# Editing an antibody Fv against a bacterial DUF2187 domain-containing protein

Target sequence: MLYVGDLVKIIKIGNPNFGELGRVKELRSAVDDKWALVQTKDDEDYYRISELVMEQRHIPVEGVMEGEAL

Starting Fv: VH: QVQLVQSGAEVKKPGSSVKVSCKASGGSISNDIIGWVRQAPGQGLEWMGVINAANRYTDYPQRFQGRVTITADESTATAYMELRSLRSDDTAVYYCARFQVLSPSSYYFDYWGQGTLVTVSS VL: DIQMTQSPSSLSASVGDRVTITCRASDMSRHGLNWYQHKPGEAPKLLIYSNSRLYTGVPSRFSGSGSGTDFTLTINNLQPEDFATYYCQQLLSETISFGGGTKVEIK

Computed backbone of the complex, before any changes:
């Protein structure tokens, strides 16, 4: 399950950002797809949730978590 | 240390399918990416694809798209590779291996299964 | 058409020798180059990653060097257990590519 603010690693082979770390900025569900907007050091782009590995859970202080089940 | 234990050797006819299993002995595959690599007789190593066991993400080289399916079962800590429409040049030793991605420049296969010989002959 | 070309394809050497194996990529990659050792009847083993970094537990007589498209594996003071086939590997153009291998045989 990913939440906004989580630190993720991009594992899509062949992607320009393969192996880069990024922050989840948004989560979206489309008809058959779940997507995350991920901010890396150089850019931001959308990835399927399955193309991401959670590295560090963002735990907001007294906040409501938003997320998608993996 | 994780050990990857593969299913036994198989003899297959052309046109059939094979499904090789890869079990993480003494551990789980929930946080692992498992890759599959083969070696035909007298040839080098050839990548066939990867799976992230937790979310079932898969990635395959173009030449195997449509012929290979890689799956995983977290509850049994087992990954599977199925190769369909077998030909004689699919005779090879098939390996599973843990694929680690640390950064853009640091990624590798660190723990390997023992290999599974698949022989395709009439 | 992405290729990793290893040379030589085979070599003969004696215990104690220094051997050098080269790997040439057909194109540059920002991803690191790895070296694996493979013995008959055994699984491959990771030796070197990220061009020159020694994997945990690998003897220091193994070293990797190079950048761009040209890479080298060096084995100093060759030991009996080092007779094997060595493969380079890199992520190139959306694929994980292996070199053709270099077989190191006892003289």

The starting Fv sits over the target loop running from Ile11 to Phe18, reaching Lys9, Gly19 and Glu20 on its flanks and the helical Ser50 and Glu51 nearby. Antibody residues are marked VH or VL and numbered sequentially along each chain; unmarked residues are the target's.

All structures and binding outcomes here are computed predictions, not measurements. Each variant is built from and compared with the reference, the best design so far, initially the starting Fv.

## 1. VH Leu102Gly and VH Pro104Met

In CDR-H3, VH Leu102 grazes Lys9 and Gly19, while VH Pro104 rests against Gly19 and Glu20. With both replaced, the variant looks like a much worse binder than the reference in the prediction. No reliable pose emerges. Gaining a glycine and losing a proline may leave the loop too flexible.

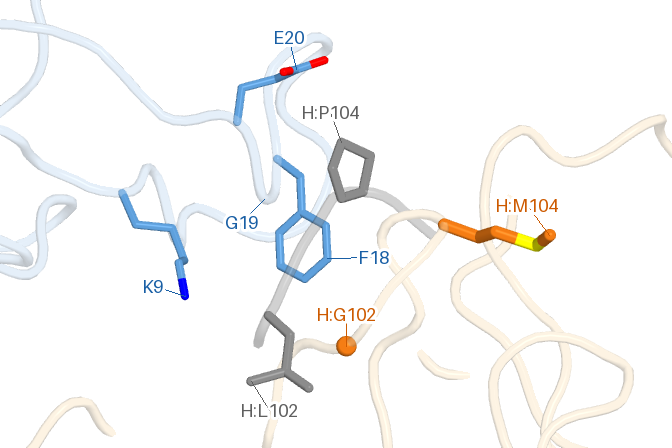
VH Pro104Met and VH Leu102Gly overlaid on the reference pose near Lys9, Gly19 and Glu20, with old side chains gray, new ones orange and target residues blue. These views use one predicted model apiece and draw its polar contacts as dashes; some don't hold up in repeat predictions, and the text doesn't count them.

## 2. VH Ile33Pro, VL Arg30His and VL Ile96Val

VH Ile33 contacts Ile11 and VL Ile96 contacts Ile13. VL Arg30 hydrogen-bonds to the Pro16 backbone and forms a salt bridge with Glu20. The sequence containing these edits is predicted to bind more loosely. Its placement is uncertain, but smaller hydrophobic side chains and the loss of arginine's reach and charge could each contribute.

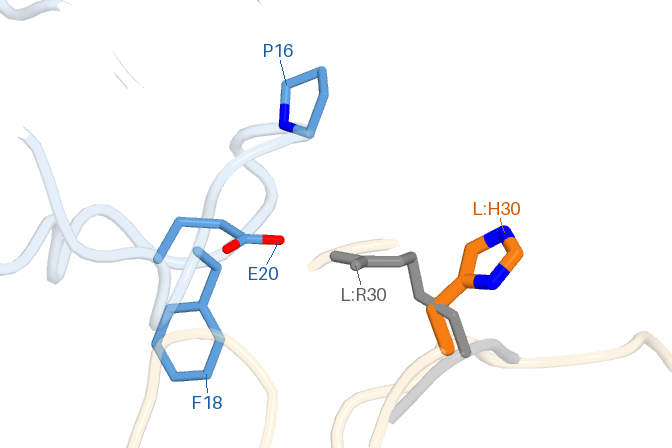
VL Arg30His overlaid on the reference pose near Pro16, Phe18 and Glu20.

## 3. VH Asn52Tyr

VH Asn52, in CDR-H2, lies against Ile11. The tyrosine variant is predicted to bind far more strongly and becomes the reference. The ring keeps Ile11 and also reaches Val53. A broad aromatic face probably covers these two nonpolar side chains better than a small polar amide can.

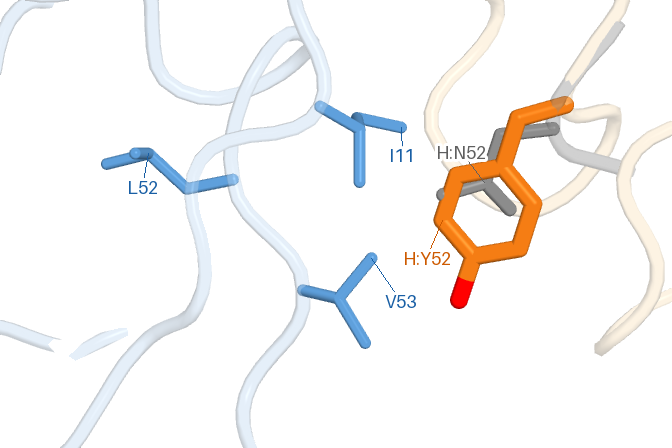
VH Asn52Tyr with Ile11, Leu52 and Val53.

## 4. VH Arg56Gly, VH Val101Phe and VL Ser93Gly

VH Val101 touches Lys9 and Phe18, and its backbone hydrogen-bonds to Lys9. Neither VH Arg56 nor VL Ser93 contacts the target consistently. As modelled, this variant looks like a much worse binder than the reference. Without a dependable pose, the effects of a larger side chain and two flexible glycines cannot be separated.

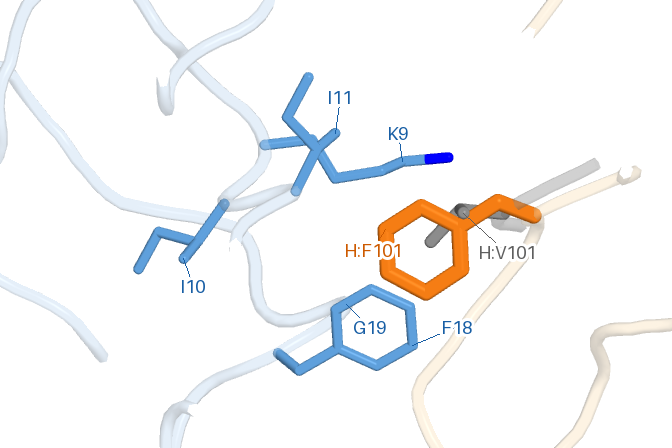
VH Val101Phe with Lys9, Ile11 and Phe18.

## 5. VH Asn55Thr

VH Asn55, in CDR-H2, touches Ser50 and hydrogen-bonds to the Leu52 backbone. The threonine sequence is expected to bind about as tightly as the reference and is not kept. The hydrogen bond moves to the Ser50 backbone and a Leu70 contact appears, while VH Tyr57 loses a bond to the Ile11 backbone. These exchanges seem to cancel.

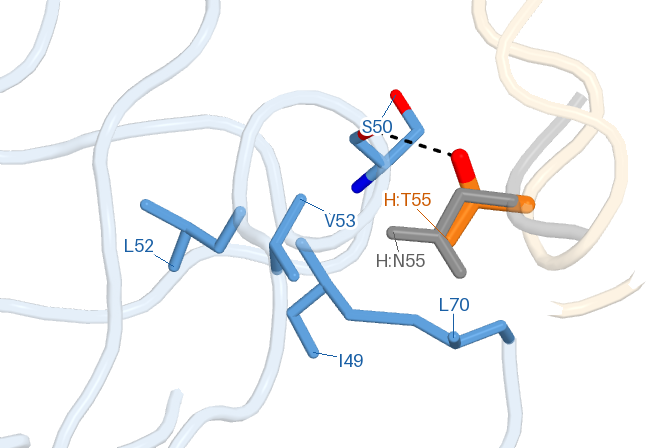
VH Asn55Thr with Ser50, Leu52 and Leu70.

## 6. VH Asn55Thr, VH Arg56Gly and VL Leu91Met

VH Asn55 again starts against Ser50 and Leu52, VH Arg56 has no lasting contact, and VL Leu91, in CDR-L3, touches Phe18. The variant is predicted to bind more strongly, and all three edits enter the reference.

VH Thr55 bonds to the Ser50 backbone, VH Gly56 stays clear of the target, and VL Met91 spans Ile13, Gly14 and Phe18. VH Val50 picks up Ile13 and VH Val101 picks up Ile11, although VL Glu94 draws back from Gly14. Flexible methionine may fit the hydrophobic loop better. Threonine alone was neutral, but the source of the gain is not isolated.

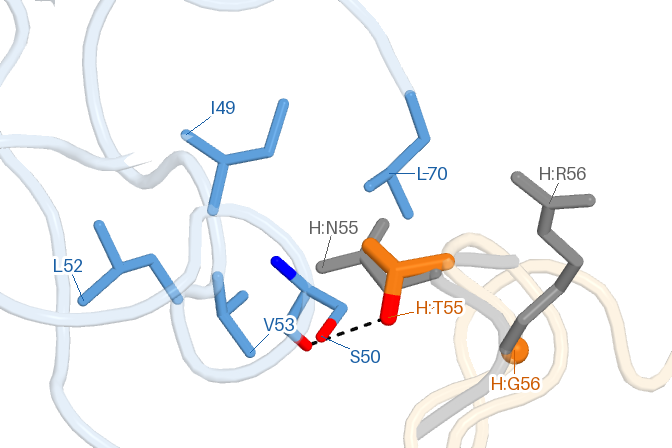
VH Asn55Thr and VH Arg56Gly with Ser50, Leu52 and Val53.

## 7. VH Phe99Leu, VL Arg30Ser and VL Glu94Leu

VH Phe99 lies against Ile13 and Phe18, VL Arg30 touches Pro16 and bonds to its backbone, and VL Glu94 only brushes Ile13 and Gly14. In the model, this variant looks like a far worse binder, with no convincing pose. Losing both an aromatic ring at the hydrophobic centre and a long hydrogen-bond donor is a plausible cause.

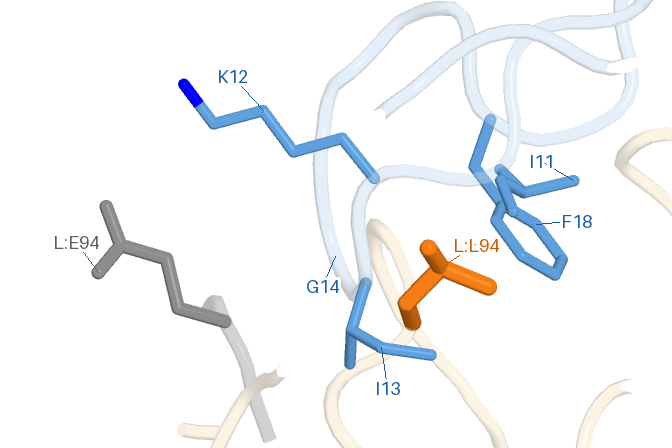
VL Glu94Leu overlaid on the reference pose near Lys12, Ile13 and Gly14.

## 8. VH Tyr52His and VH Asp59Asn

VH Tyr52 covers Ile11 and Val53, and VH Asp59 touches Ile13. The sequence containing both edits is predicted to bind much more loosely. The new residues keep the same partners, VH Tyr57 gains Ile13 and VH Val101 loses Ile11. Such modest shifts hardly explain the drop, though the smaller, more polar histidine may cover the patch poorly, and the lost negative charge may also matter.

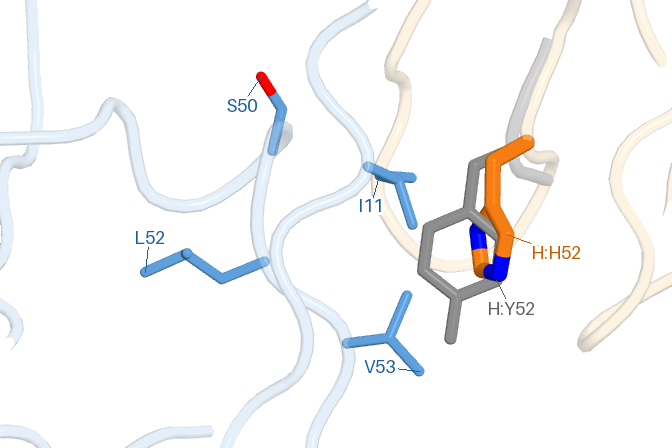
VH Tyr52His with Ile11 and Val53.

## 9. VH Tyr107Asn

VH Tyr107, in CDR-H3, sits against Phe18. The asparagine variant is expected to bind less strongly. It still touches Phe18, but VH Phe99 loses Ile13 and Phe18, and the framework residue VH Trp47 loses Ile13. The tyrosine ring thus appears to help seat the surrounding hydrophobic cluster.

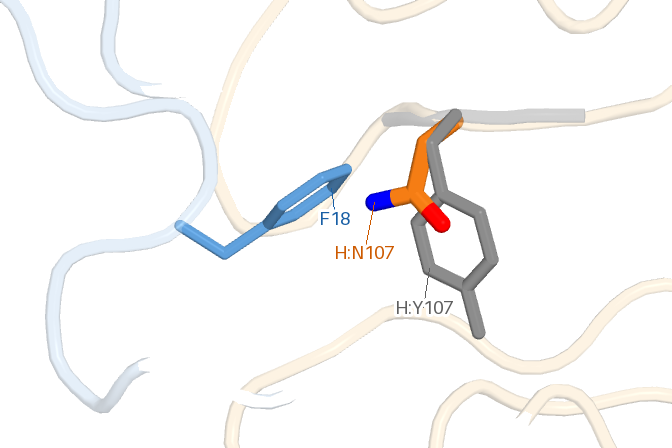
VH Tyr107Asn with Phe18.

## 10. VH Thr55Tyr and VH Pro104Arg

VH Thr55 touches Ser50 and bonds to its backbone, while VH Pro104 contacts Gly19 and Glu20. The modelled variant looks like a much worse binder than the reference. VH Tyr55 stays against Ser50 without the hydrogen bond, and VH Arg104 gives up Gly19 but forms salt bridges with Glu20 and Asp42. These charge pairs, perhaps weakened by water, apparently cannot offset the lost bond or lost rigidity.

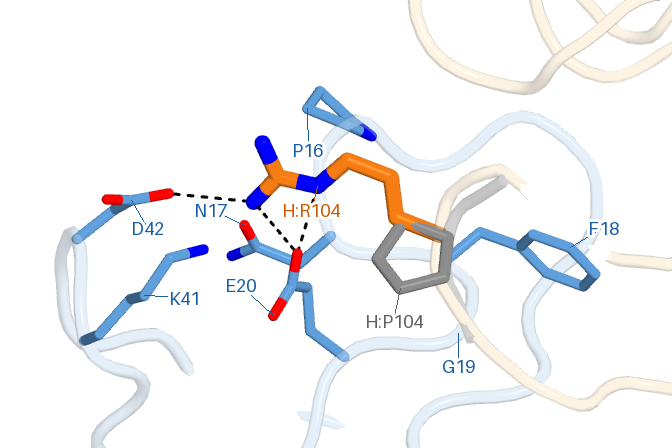
VH Pro104Arg with Gly19, Glu20 and Asp42.

## 11. VH Ser103Met and VH Pro104Ser

VH Ser103 skims Gly19, beside the contacts of VH Pro104 with Gly19 and Glu20. The edited sequence is predicted to bind more loosely. VH Met103 comes no closer to engaging Gly19, and VH Ser104 has no persistent partner. The loop probably gives up proline's packing and shape with nothing in return.

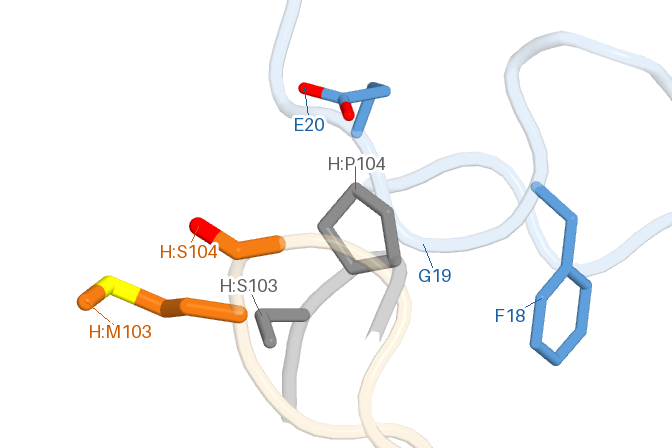
VH Pro104Ser and VH Ser103Met with Phe18, Gly19 and Glu20.

## 12. VH Thr55Leu, VH Tyr57Phe and VH Pro104Gln

VH Tyr57 touches Ile11, Lys12, Ser50 and Glu51 and hydrogen-bonds to the Ile13 backbone. VH Thr55 bonds to Ser50, and VH Pro104 meets Gly19 and Glu20. This variant is expected to bind far less strongly.

Both CDR-H2 edits remove a hydroxyl and its hydrogen bond, and VH Phe57 also loses Lys12. VH Gln104 bonds to Glu20 and the Pro16 backbone, and VH Asp59 pairs with Lys12, but these gains seem insufficient to replace the hydroxyls or the proline.

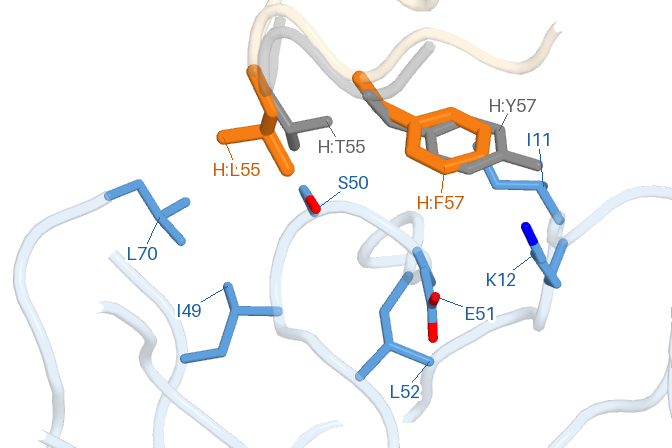
VH Tyr57Phe and VH Thr55Leu with Ile11, Lys12, Ser50 and Glu51.

## 13. VH Tyr57Arg, VH Val101Trp and VL Arg30Ile

VH Tyr57 bridges the target's loop and helix, VH Val101 touches Lys9, Ile11 and Phe18, and VL Arg30 bonds to Pro16. By prediction, the variant looks like a far worse binder, and its position is unresolved. Arginine may be repelled by Lys12, tryptophan may be too bulky, and isoleucine's side chain cannot donate a hydrogen bond.

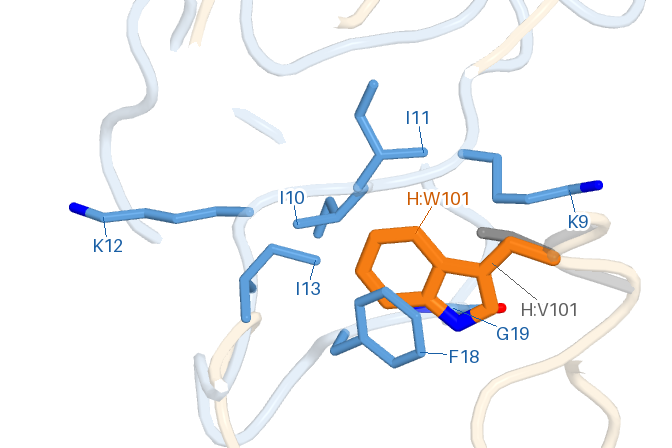
VH Val101Trp overlaid on the reference pose near Lys9, Ile11 and Phe18.

## 14. VH Ile33Leu

VH Ile33, in CDR-H1, contacts Ile11. The leucine sequence is predicted to bind with essentially unchanged tightness, so the reference stands. Leucine keeps the contact, suggesting that either isomer supplies enough nonpolar surface.

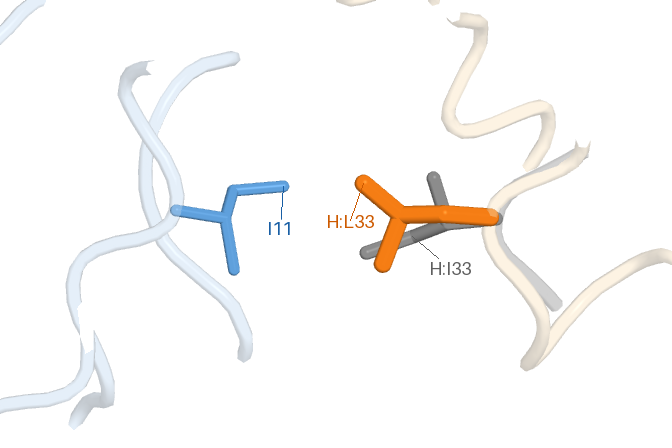
VH Ile33Leu with Ile11.

## 15. VH Thr55His and VL Arg30Trp

VH Thr55 and VL Arg30 bond to the backbones of Ser50 and Pro16, respectively, at opposite edges of the site. The variant is expected to bind much less strongly. VH His55 still touches Ser50 and bonds instead to the Ile49 and Leu52 backbones, whereas VL Trp30 has no stable contact. Losing the hold on Pro16 is the more visible explanation, though histidine may share responsibility.

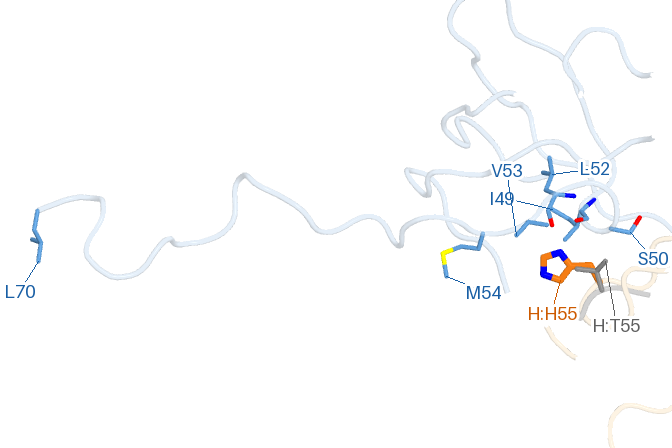
VH Thr55His with Ile49, Ser50 and Leu52.

## 16. VH Val50Ile and VL Arg30Leu

VH Val50, in CDR-H2, touches Ile13, and VL Arg30, in CDR-L1, holds Pro16. The computed variant looks like a worse binder than the reference. VH Ile50 retains Ile13, but VL Leu30 scarcely reaches Pro16 and forms no hydrogen bond. This edge probably prefers a long polar side chain.

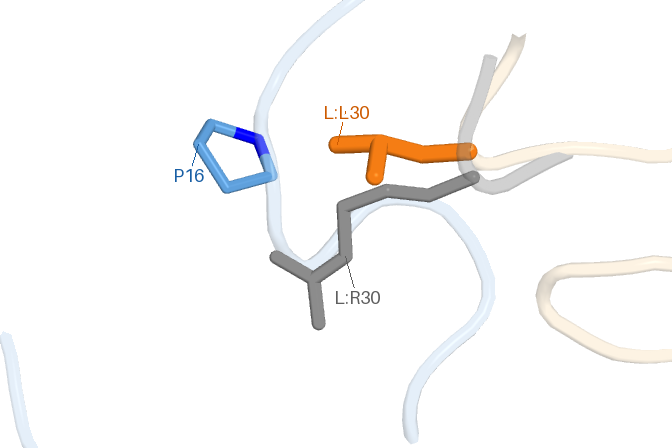
VL Arg30Leu with Pro16.

## 17. VH Ile33Leu and VH Val101Phe

VH Ile33 touches Ile11, while VH Val101 touches Lys9, Ile11 and Phe18 and bonds to Lys9 through its backbone. The sequence containing both edits is predicted to bind more tightly and becomes the reference.

VH Phe101 keeps valine's contacts, and VH Leu33 now also reaches Phe18. The VH Leu102 backbone bonds to Lys9, VH Tyr57 packs against Ile13 and VH Tyr107 against Gly19. Meanwhile, VH Asp59 leaves Ile13, and VH Pro104 leaves Gly19 and Glu20.

Because leucine alone was neutral, the gain probably comes from phenylalanine filling the space around Ile11 and Phe18, alone or with leucine's help. The loss in variant 4 may therefore reflect VL Ser93Gly, its only edit never adopted, or the different surrounding sequence.

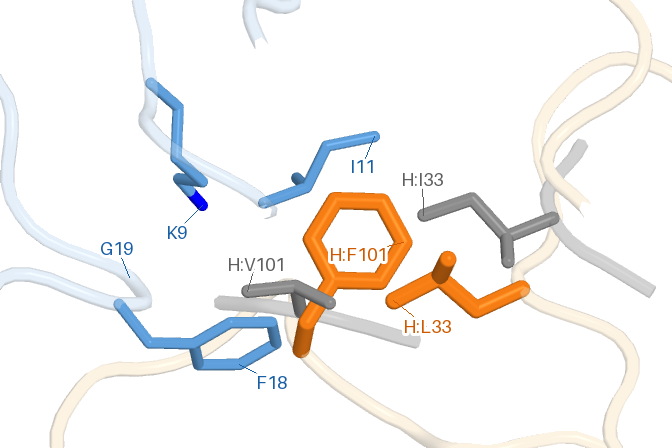
VH Val101Phe and VH Ile33Leu with Lys9, Ile11 and Phe18.

## The resulting design and the target's preferences

Variant 17 is the best design overall, with a confidently modelled interface and far stronger predicted binding than the starting Fv. It carries VH Ile33Leu, VH Asn52Tyr, VH Asn55Thr, VH Arg56Gly, VH Val101Phe and VL Leu91Met.

Final Fv: VH: QVQLVQSGAEVKKPGSSVKVSCKASGGSISNDLIGWVRQAPGQGLEWMGVIYAATGYTDYPQRFQGRVTITADESTATAYMELRSLRSDDTAVYYCARFQFLSPSSYYFDYWGQGTLVTVSS VL: DIQMTQSPSSLSASVGDRVTITCRASDMSRHGLNWYQHKPGEAPKLLIYSNSRLYTGVPSRFSGSGSGTDFTLTINNLQPEDFATYYCQQMLSETISFGGGTKVEIK

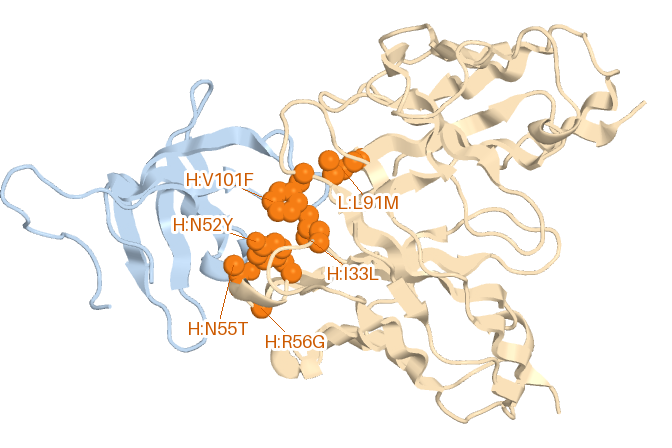
The final complex, with the target pale blue, the Fv pale orange and side chains that differ from the start as orange spheres.

The predictions favor hydrophobic cover for Ile11, Ile13 and Phe18. Single edits support tyrosine at VH 52, across Ile11 and Val53, and at VH 107, against Phe18. Phenylalanines at VH 99 and 101, leucine or isoleucine at VH 33 and methionine at VL 91 extend that cover, with VH Trp47, VH Val50 and VL Ile96 surrounding Ile13.

Around this centre, they favor hydrogen bonds to the target backbone: VH Tyr57 to Ile13, a small polar residue at VH 55 to Ser50 or Leu52, and VL Arg30 to Pro16. In the final model that arginine also reaches Asn17 and Asp42, VL His31 bonds to Pro16 and Phe18, and the CDR-H3 and CDR-L3 backbones bond to Lys9 and Gly14, respectively.

The predictions argue against exchanging central aromatic rings for smaller, more polar groups, or trading established contacts for peripheral salt bridges. They also disfavor replacing VH Tyr57, VL Arg30 or VH Pro104, although each was changed only alongside other edits, and the proline's final role may be to shape the loop rather than touch the target.